# Substitutions in a minibinder against ergosterol biosynthetic protein 28

The target is ergosterol biosynthetic protein 28 from leotiomyceta, possibly just one domain of it: MASAYLPQHDGLLPYFLIYAGASAIIHSAVCYAQSPRTSLRAFSGPASPVKTPEQGLLARVYGVKNIYTGMIRLSAAYALTNAALYDLAAATFAGVLFLYGTELLVYRTVRMKEGSFAFVTAGTGLVWMLLQRDWYLSS

The starting binder has 83 residues: MDYEEAMDRIKEAESKEEIADILAELFEDAKSPESYFEAFFLFGFVVAALSPGDDEKTEEYLSGLPGGEKLVEVYRAIRRLRN

The predicted pose of the binder on its target:
């Protein structure tokens, strides 16, 4: 009975996707429930504005992005042989690398300390999904 | 430590803990966009190599990349630690 909630594919990637998807959904809840000081903590680089309640809209927009990200990753975890979902889930990790990379290096609103978890998680997900794509899609 | 040195050390590592230490050092030493890319690439590469999958398909994919022969060698070394 509990097996209906577990991914059916062999391998560890489905569990990583559930973790990464659930984390995104949880952070969306944080974006709505807590102040920008908490919800936008990763965006604490030298060019980042002082966190105030007026940034609540930005935090909630970021939260909505995390909802889509989480839905894609959770859906892919249960359908890894679906190439479109597989590639969309990989794209969510590439998107995080793009966002955090540009905010670290160009706009200077991210510090590596607060952003390192996002970089490591997204880098791991992207590379893992690229290296094992043929296995998951053919299984 | 740089990317090439990290790959050589990972290839010769005798435990997963040793690899984790190598990756942590590489990440701590990263100072440029290129070095960050190299660090998270190696982190994901190691995770994939330690995870169940189709080693033959993965090695075929790696062999098509720039520097693919060395990547396959390092992949095989990590695989021996998978159990």

The site is mostly helical and hydrophobic. The binder's third helix runs along it, from target Leu105 and Met112, past Val120 and Val127, to Trp128 and Leu131. The following binder loop and fourth helix meet target Gly11, Leu12 and a more polar stretch from Gln132 to Ser138.

All structures and binding effects described here are computed, and none is measured. Each trial alters the template, meaning the best design so far, and is compared with it. Substitutions are always in the binder.

Trial 1. The pair p.Lys57Gln/p.Thr58Ile, both in the fourth helix, is predicted to bind much more weakly. In the template, Lys57 lies against target Asp134 and hydrogen-bonds to Ser138, while Thr58 only grazes target Leu131. The variant gives up a positive charge and a hydroxyl, and no reliable binding pose emerges, so neither loss can be singled out.

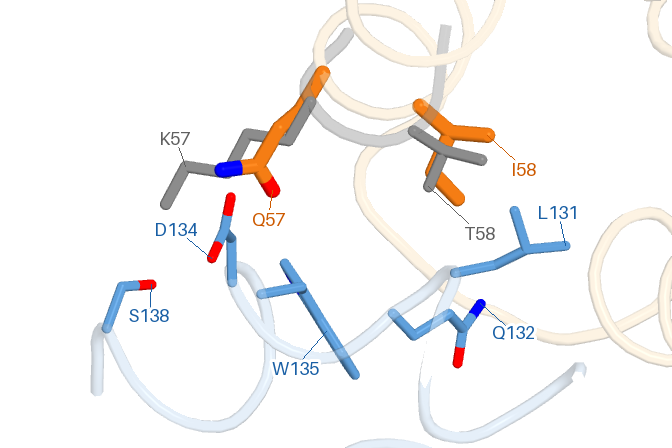
The p.Lys57Gln/p.Thr58Ile substitutions near target Leu131, Gln132, Asp134, Trp135 and Ser138, with old side chains in gray, new ones in orange and target residues in blue. The close-ups each come from a single predicted structure, whose polar contacts are dashed; a bond that most other predictions lack is treated as absent in the text.

Trial 2. With p.Leu23Met/p.Lys57Ser, the design ranks higher and becomes the template. Position 23, in the second helix, has no lasting target contact in either form. Ser57 gives up the lysine's hydrogen bond and only brushes target Asp134 and Trp135, so that bond appears dispensable. In the third helix, Phe37 gains packing against target Leu105 and Phe119, while Phe40 trades target Leu97 and Gly123 for Met112. This reseating may explain the gain, though which substitution causes it is unclear.

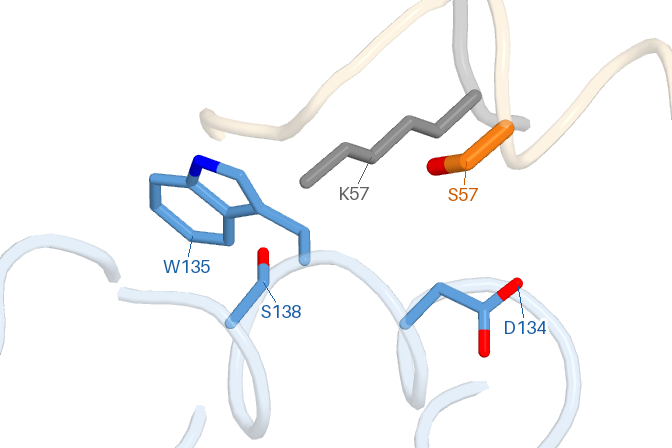
The p.Lys57Ser substitution beside target Asp134, Trp135 and Ser138.

Trial 3. The calculation strongly disfavors p.Gly44Phe/p.Tyr61Phe. Gly44, in the third helix, lightly touches target Thr124 and Val127, and Tyr61, in the fourth, rests on target Leu130 and Leu131. The variant cannot be placed with confidence. A ring may not fit where glycine lets the helices approach closely, but this pair alone cannot establish that.

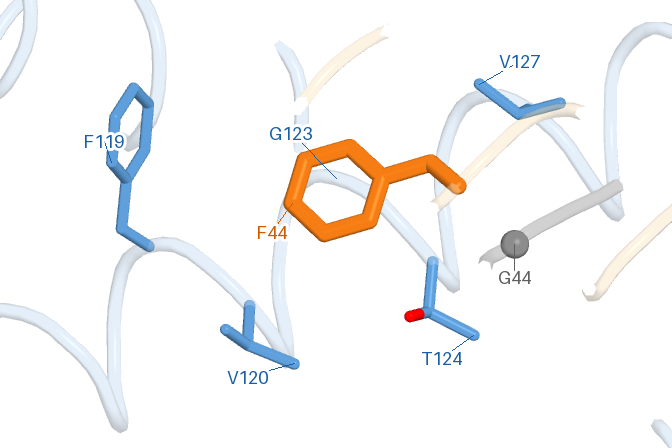
The p.Gly44Phe substitution among target Phe119, Val120, Gly123, Thr124 and Val127.

Trial 4. Changing the third helix with p.Phe37Asn/p.Phe41Ile is expected to hurt badly. Phe37 normally covers target Leu105 and Phe119, and Phe41 covers target Val127. Asparagine is small and polar, a poor partner for such greasy neighbors, and isoleucine has less reach than a ring. No dependable pose remains to show which matters more.

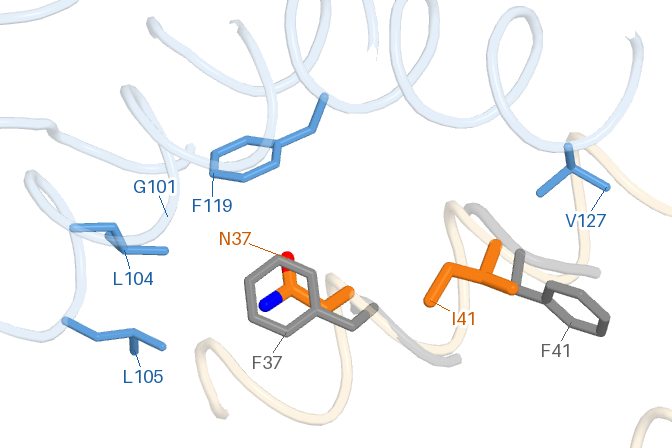
The p.Phe37Asn/p.Phe41Ile substitutions with target Gly101, Leu104, Leu105, Phe119 and Val127.

Trial 5. The p.Tyr36Leu/p.Val47Leu variant ranks far lower. Both positions belong to the third helix, where Tyr36 leans on target Met112 and Val47 fits against target Thr124 and Trp128. The binding mode becomes uncertain even though both replacements are hydrophobic, which suggests that shape matters at one or both positions.

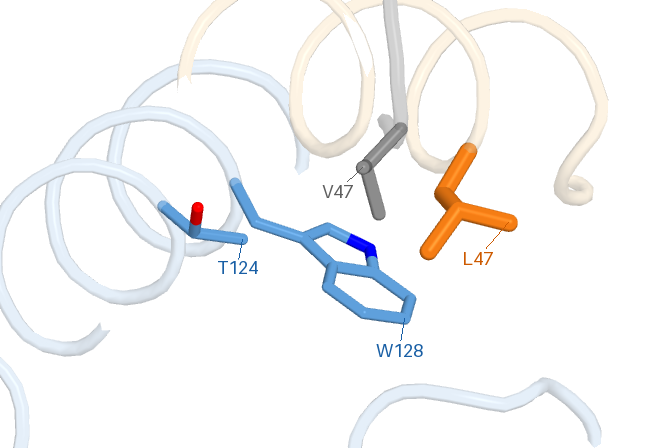
The p.Val47Leu substitution next to target Thr124 and Trp128.

Trial 6. Much weaker binding is predicted for p.Pro52Ser/p.Leu62Phe. Pro52, in the loop after the third helix, sits against target Gly11 and Leu12, and its backbone hydrogen-bonds to target Gln132. Leu62, in the fourth helix, meets target Leu131. Serine could loosen the loop and phenylalanine could crowd its surroundings, but without a trustworthy pose both remain guesses.

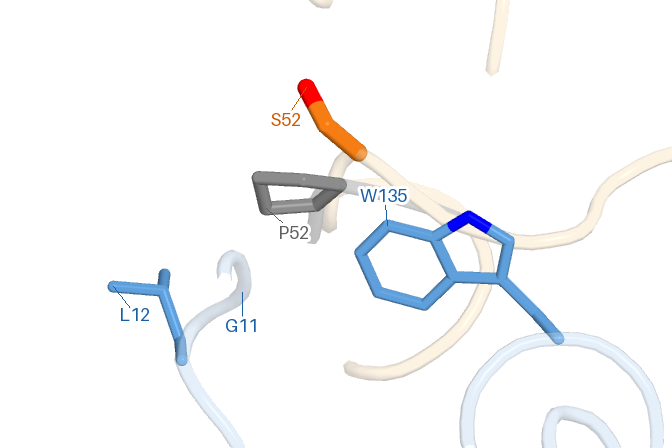
The p.Pro52Ser substitution, laid onto the template's pose, near target Gly11, Leu12 and Trp135.

Trial 7. The pair p.Ser32Asp/p.Tyr61Phe is favored by the calculation, and both substitutions enter the template. Position 32, in the loop before the third helix, makes no consistent target contact before or after. Phe61 rests on target Leu130 and Leu131 just as tyrosine did, so the hydroxyl seems unnecessary on this nonpolar patch. The contacts do not explain the gain. Since Phe61 is tolerated here, p.Gly44Phe is the likely cause of the drop in trial 3.

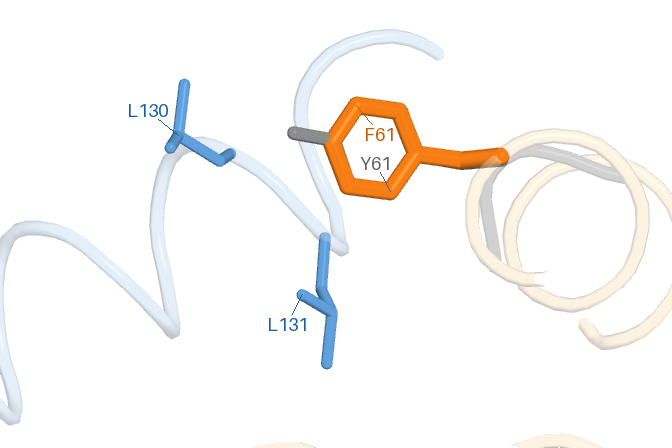
The p.Tyr61Phe substitution against target Leu130 and Leu131.

Trial 8. Combining p.Tyr36Phe/p.Phe45Ala in the third helix is predicted to weaken binding greatly. Tyr36, on target Met112, loses only its hydroxyl, whereas Phe45, on target Leu131, loses its whole ring. No convincing pose is found. The hole left by alanine is a plausible cause, though the hydroxyl's role is not tested separately.

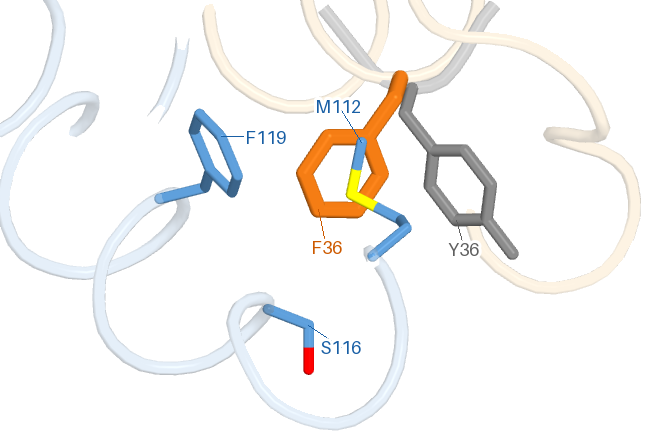
The p.Tyr36Phe substitution, laid onto the template's pose, with target Met112, Ser116 and Phe119.

Trial 9. The design carrying p.Phe37Met/p.Ser57His ranks far below the template. Flexible methionine replaces the ring lying on target Leu105 and Phe119, and a bulkier histidine replaces the serine skimming target Asp134 and Trp135. The complex no longer has a well-defined arrangement. Together with trial 4, this hints that position 37 needs its ring, although each trial includes another substitution.

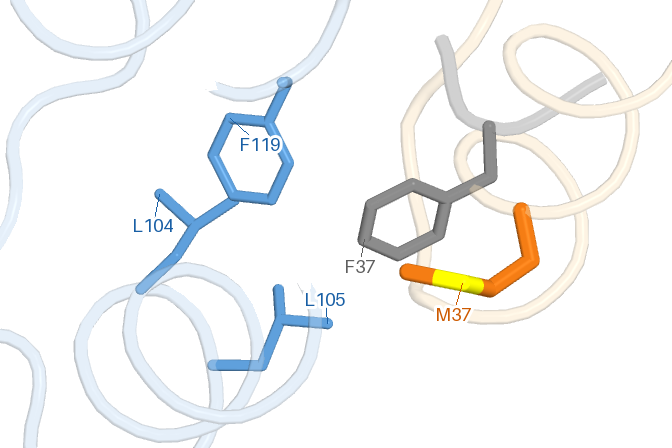
The p.Phe37Met substitution near target Leu104, Leu105 and Phe119.

Trial 10. The third-helix pair p.Phe45Tyr/p.Ala48Val is heavily disfavored. Tyr45 only grazes target Val127 and Leu131, where phenylalanine sat firmly on Leu131. Val48 still meets target Trp128 and Leu131 and touches Gln132, but the backbone hydrogen bond from position 48 to Gln132 disappears. Binder Ser51 also loses its contact with target Leu12 and its hydrogen bond to Trp128, and binder Phe37 leaves target Leu105. The added bulk may be wedging a close-fitting interface apart.

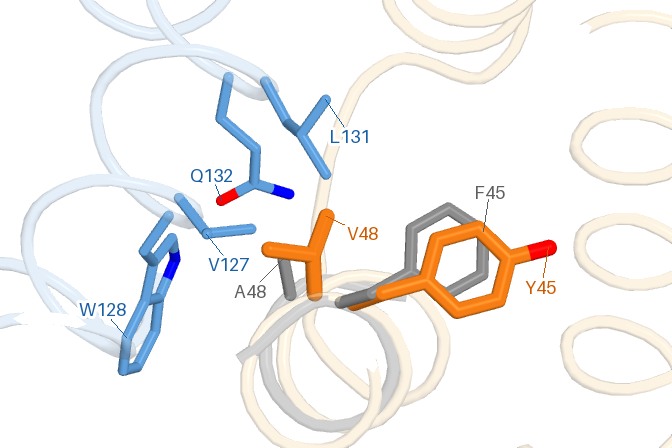
The p.Phe45Tyr/p.Ala48Val substitutions with target Val127, Trp128, Leu131 and Gln132.

Trial 11. In the loop after the third helix, p.Ser51Tyr/p.Pro52Thr is expected to hurt considerably. Ser51 nestles against target Leu12 and Trp128 and hydrogen-bonds to Trp128 and Gln132, while Pro52 covers target Gly11 and Leu12. The variant has no credible pose. Tyrosine probably cannot reproduce serine's short-range bonds, and threonine lacks proline's rigidity.

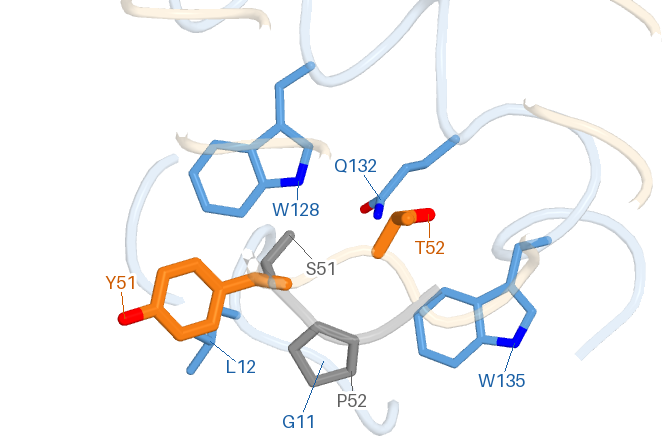
The p.Ser51Tyr/p.Pro52Thr substitutions, laid onto the template's pose, among target Gly11, Leu12, Trp128, Gln132 and Trp135.

Trial 12. The p.Phe41Tyr/p.Phe61Leu variant is predicted to bind far more weakly. Tyr41 retains the contact with target Val127, but Leu61 reaches only target Leu131, where the ring also covered Leu130. Binder Ser51 loses its packing on target Leu12 and its hydrogen bonds to Trp128 and Gln132. Either substitution might shift the binder enough to disturb that loop.

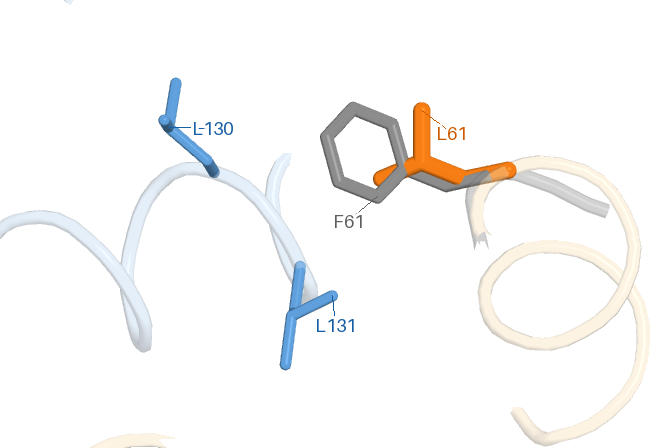
The p.Phe61Leu substitution beside target Leu130 and Leu131.

Trial 13. With p.Lys31Glu/p.Phe40Leu, the design is predicted to bind much more tightly, and it takes over as the template. Glu31, in the loop before the third helix, just reaches target Met112, where lysine had no stable contact. Leu40 keeps the packing on target Phe119 and Val120 but lets go of Met112. Meanwhile binder Tyr36 gains target Phe119, and binder Phe37 gains target Leu104. A smaller hydrophobic residue may let the neighboring rings settle closer, although the charge reversal could also contribute.

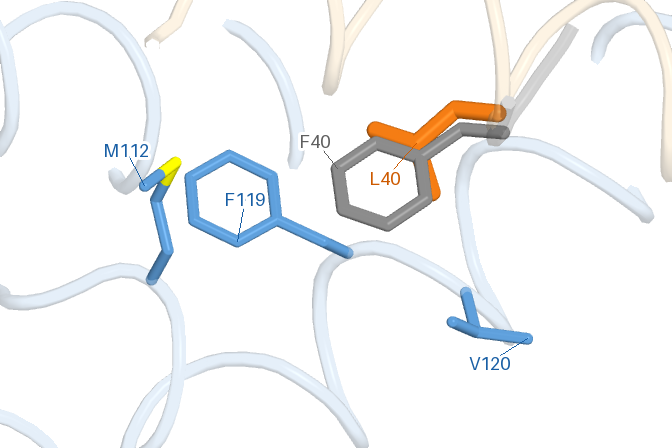
The p.Phe40Leu substitution with target Met112, Phe119 and Val120.

Trial 14. A pair of loop substitutions, p.Ala30Leu/p.Gly53Leu, ranks much lower. Ala30 makes only glancing contact with target Met112, as Gly53 does with target Gln132 and Trp135. Enlarging both leaves the binder without a reliable placement. Glycine can adopt backbone angles that leucine cannot, so the loop at position 53 may be strained.

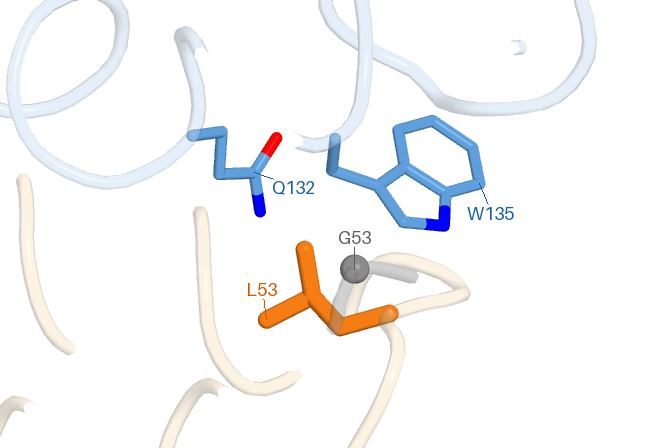
The p.Gly53Leu substitution near target Gln132 and Trp135.

Trial 15. The calculation disfavors p.Ala30Gly/p.Tyr36Ser. Gly30 loses the faint touch on target Met112, and Ser36 scarcely reaches Met112, where tyrosine covered both it and Phe119. Binder Phe27 comes off target Val120 and binder Phe37 off target Leu105, although binder Phe45 gains packing on target Leu131. The pattern suggests that this end of the interface loosens when side-chain volume is removed.

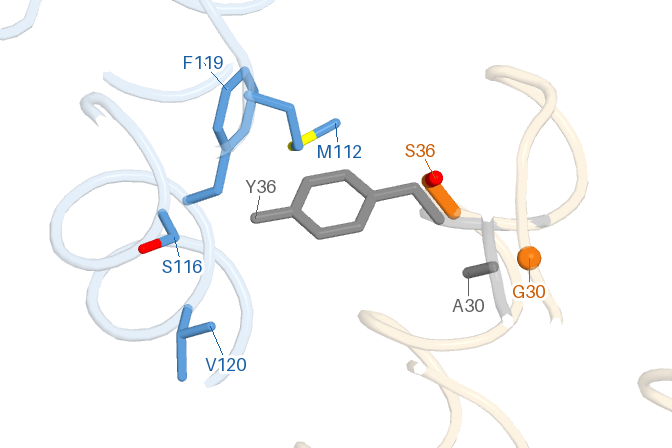
The p.Ala30Gly/p.Tyr36Ser substitutions with target Met112, Ser116, Phe119 and Val120.

Trial 16. Weaker binding is predicted for p.Ala30Phe/p.Pro52Ala. Despite its size, Phe30 still only brushes target Met112. Ala52 lies against target Trp135, giving up proline's contacts with Gly11 and Leu12 and the backbone hydrogen bond to Gln132. Binder Thr58 and Tyr75 form new hydrogen bonds to target Gln132, while binder Phe27 loses target Val120. The new bonds apparently do not make up for the losses.

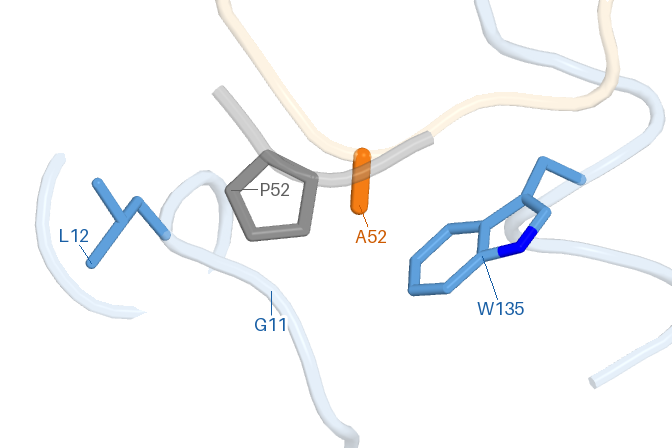
The p.Pro52Ala substitution near target Gly11, Leu12 and Trp135.

Trial 17. The p.Phe41Ile/p.Val47Thr design ranks below the template. Ile41 hardly reaches target Val127, which the ring covered. Thr47 matches valine's shape and keeps its contacts with target Thr124 and Trp128, but brings a hydroxyl to a largely nonpolar spot. Binder Thr58 also loses its packing and its hydrogen bond to the backbone of target Leu131. Because a pose survives with Ile41, Asn37 may have been the larger problem in trial 4, though the templates differ.

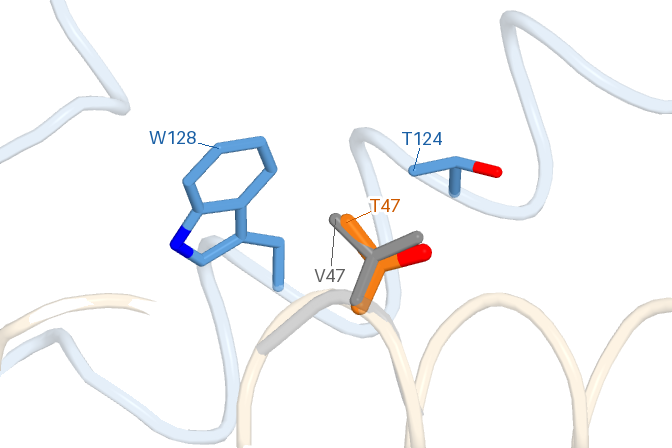
The p.Val47Thr substitution against target Thr124 and Trp128.

Trial 18. Introducing p.Gly44Leu/p.Ser51Trp is expected to hurt severely. Both replace a small residue close to the target: Gly44 faces target Thr124 and Val127, and Ser51 hydrogen-bonds to target Trp128 and Gln132. No pose can be assigned with confidence. As in trials 3 and 11, the likely explanation is a lack of room at one or both positions.

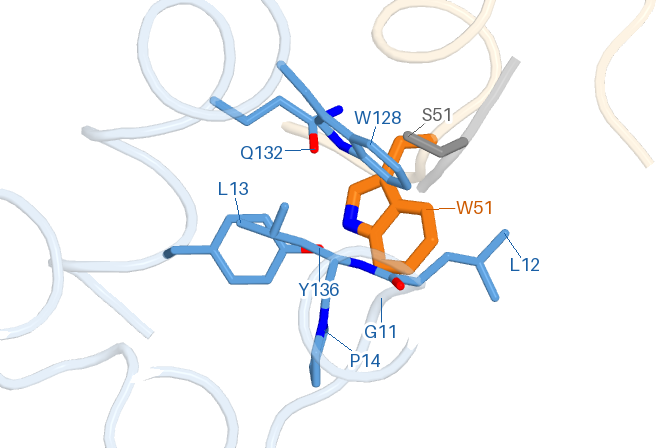
The p.Ser51Trp substitution, laid onto the template's pose, with target Gly11, Leu12, Trp128, Gln132 and Tyr136.

Trial 19. The pair p.Leu40Gln/p.Asp54Asn is strongly disfavored by the calculation. Gln40 stays on target Phe119 but exchanges Val120 for Gly123, placing a polar amide in a hydrophobic patch. Asn54, in the loop after the third helix, remains on target Trp135 and gains a backbone hydrogen bond to Gln132, while binder Pro52 loses its own bond to that residue. New packing of binder Tyr36 on target Ser116 and of Pro52 on target Trp135 does not rescue the design. Burying the amide may be costly, but the lost charge at position 54 could matter too.

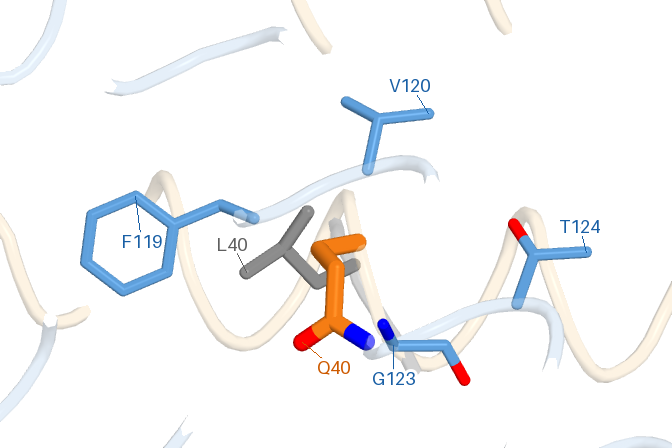
The p.Leu40Gln substitution among target Phe119, Val120, Gly123 and Thr124.

The best design overall comes from trial 13 and carries p.Leu23Met/p.Lys31Glu/p.Ser32Asp/p.Phe40Leu/p.Lys57Ser/p.Tyr61Phe. It ranks far above the starting binder, and its interface is predicted with confidence.

Its sequence is: MDYEEAMDRIKEAESKEEIADIMAELFEDAEDPESYFEALFLFGFVVAALSPGDDESTEEFLSGLPGGEKLVEVYRAIRRLRN

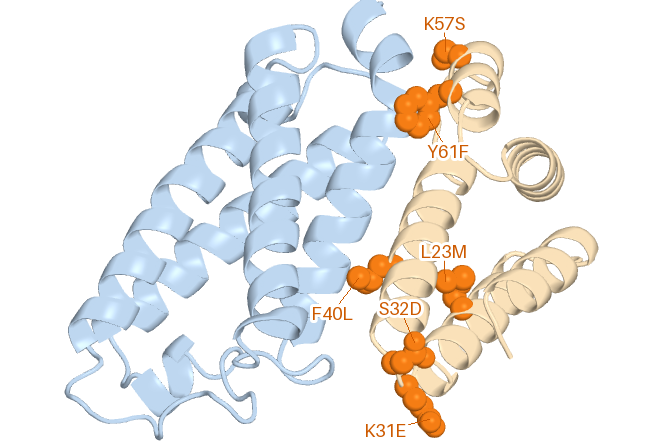
The whole final complex, with the target in pale blue, the binder in pale orange and the side chains that differ from the start as orange spheres.

The predictions favor a binder that matches this hydrophobic surface closely, though the paired substitutions make each single-position preference an inference. At one end, binder Pro33, Tyr36 and Phe37 cover target Leu104, Leu105, Met112 and Phe119, and the rings at 36 and 37 seem worth keeping. Leucine suits binder position 40, with Phe27 and Phe43 joining it on target Val120. Further along, the calculations favor the binder's phenylalanines at 41 and 45, compact nonpolar Val47, and very small residues at 44 and 48.

At the other end, binder Ser51 and Pro52 fit around target Gly11, Leu12, Trp128 and Gln132, with hydrogen bonds from the serine and from the backbone at 48 and 52. Binder Asp54 rests on target Trp135, while Thr58, Phe61 and Leu62 gather around target Leu131. Position 57 appears not to need its lysine. The predictions argue against adding bulk at binder positions 44, 48, 51 and 53, putting polar side chains at 37, 40 and 47, stripping the rings at 36, 37, 41, 45 and 61, and replacing Pro52.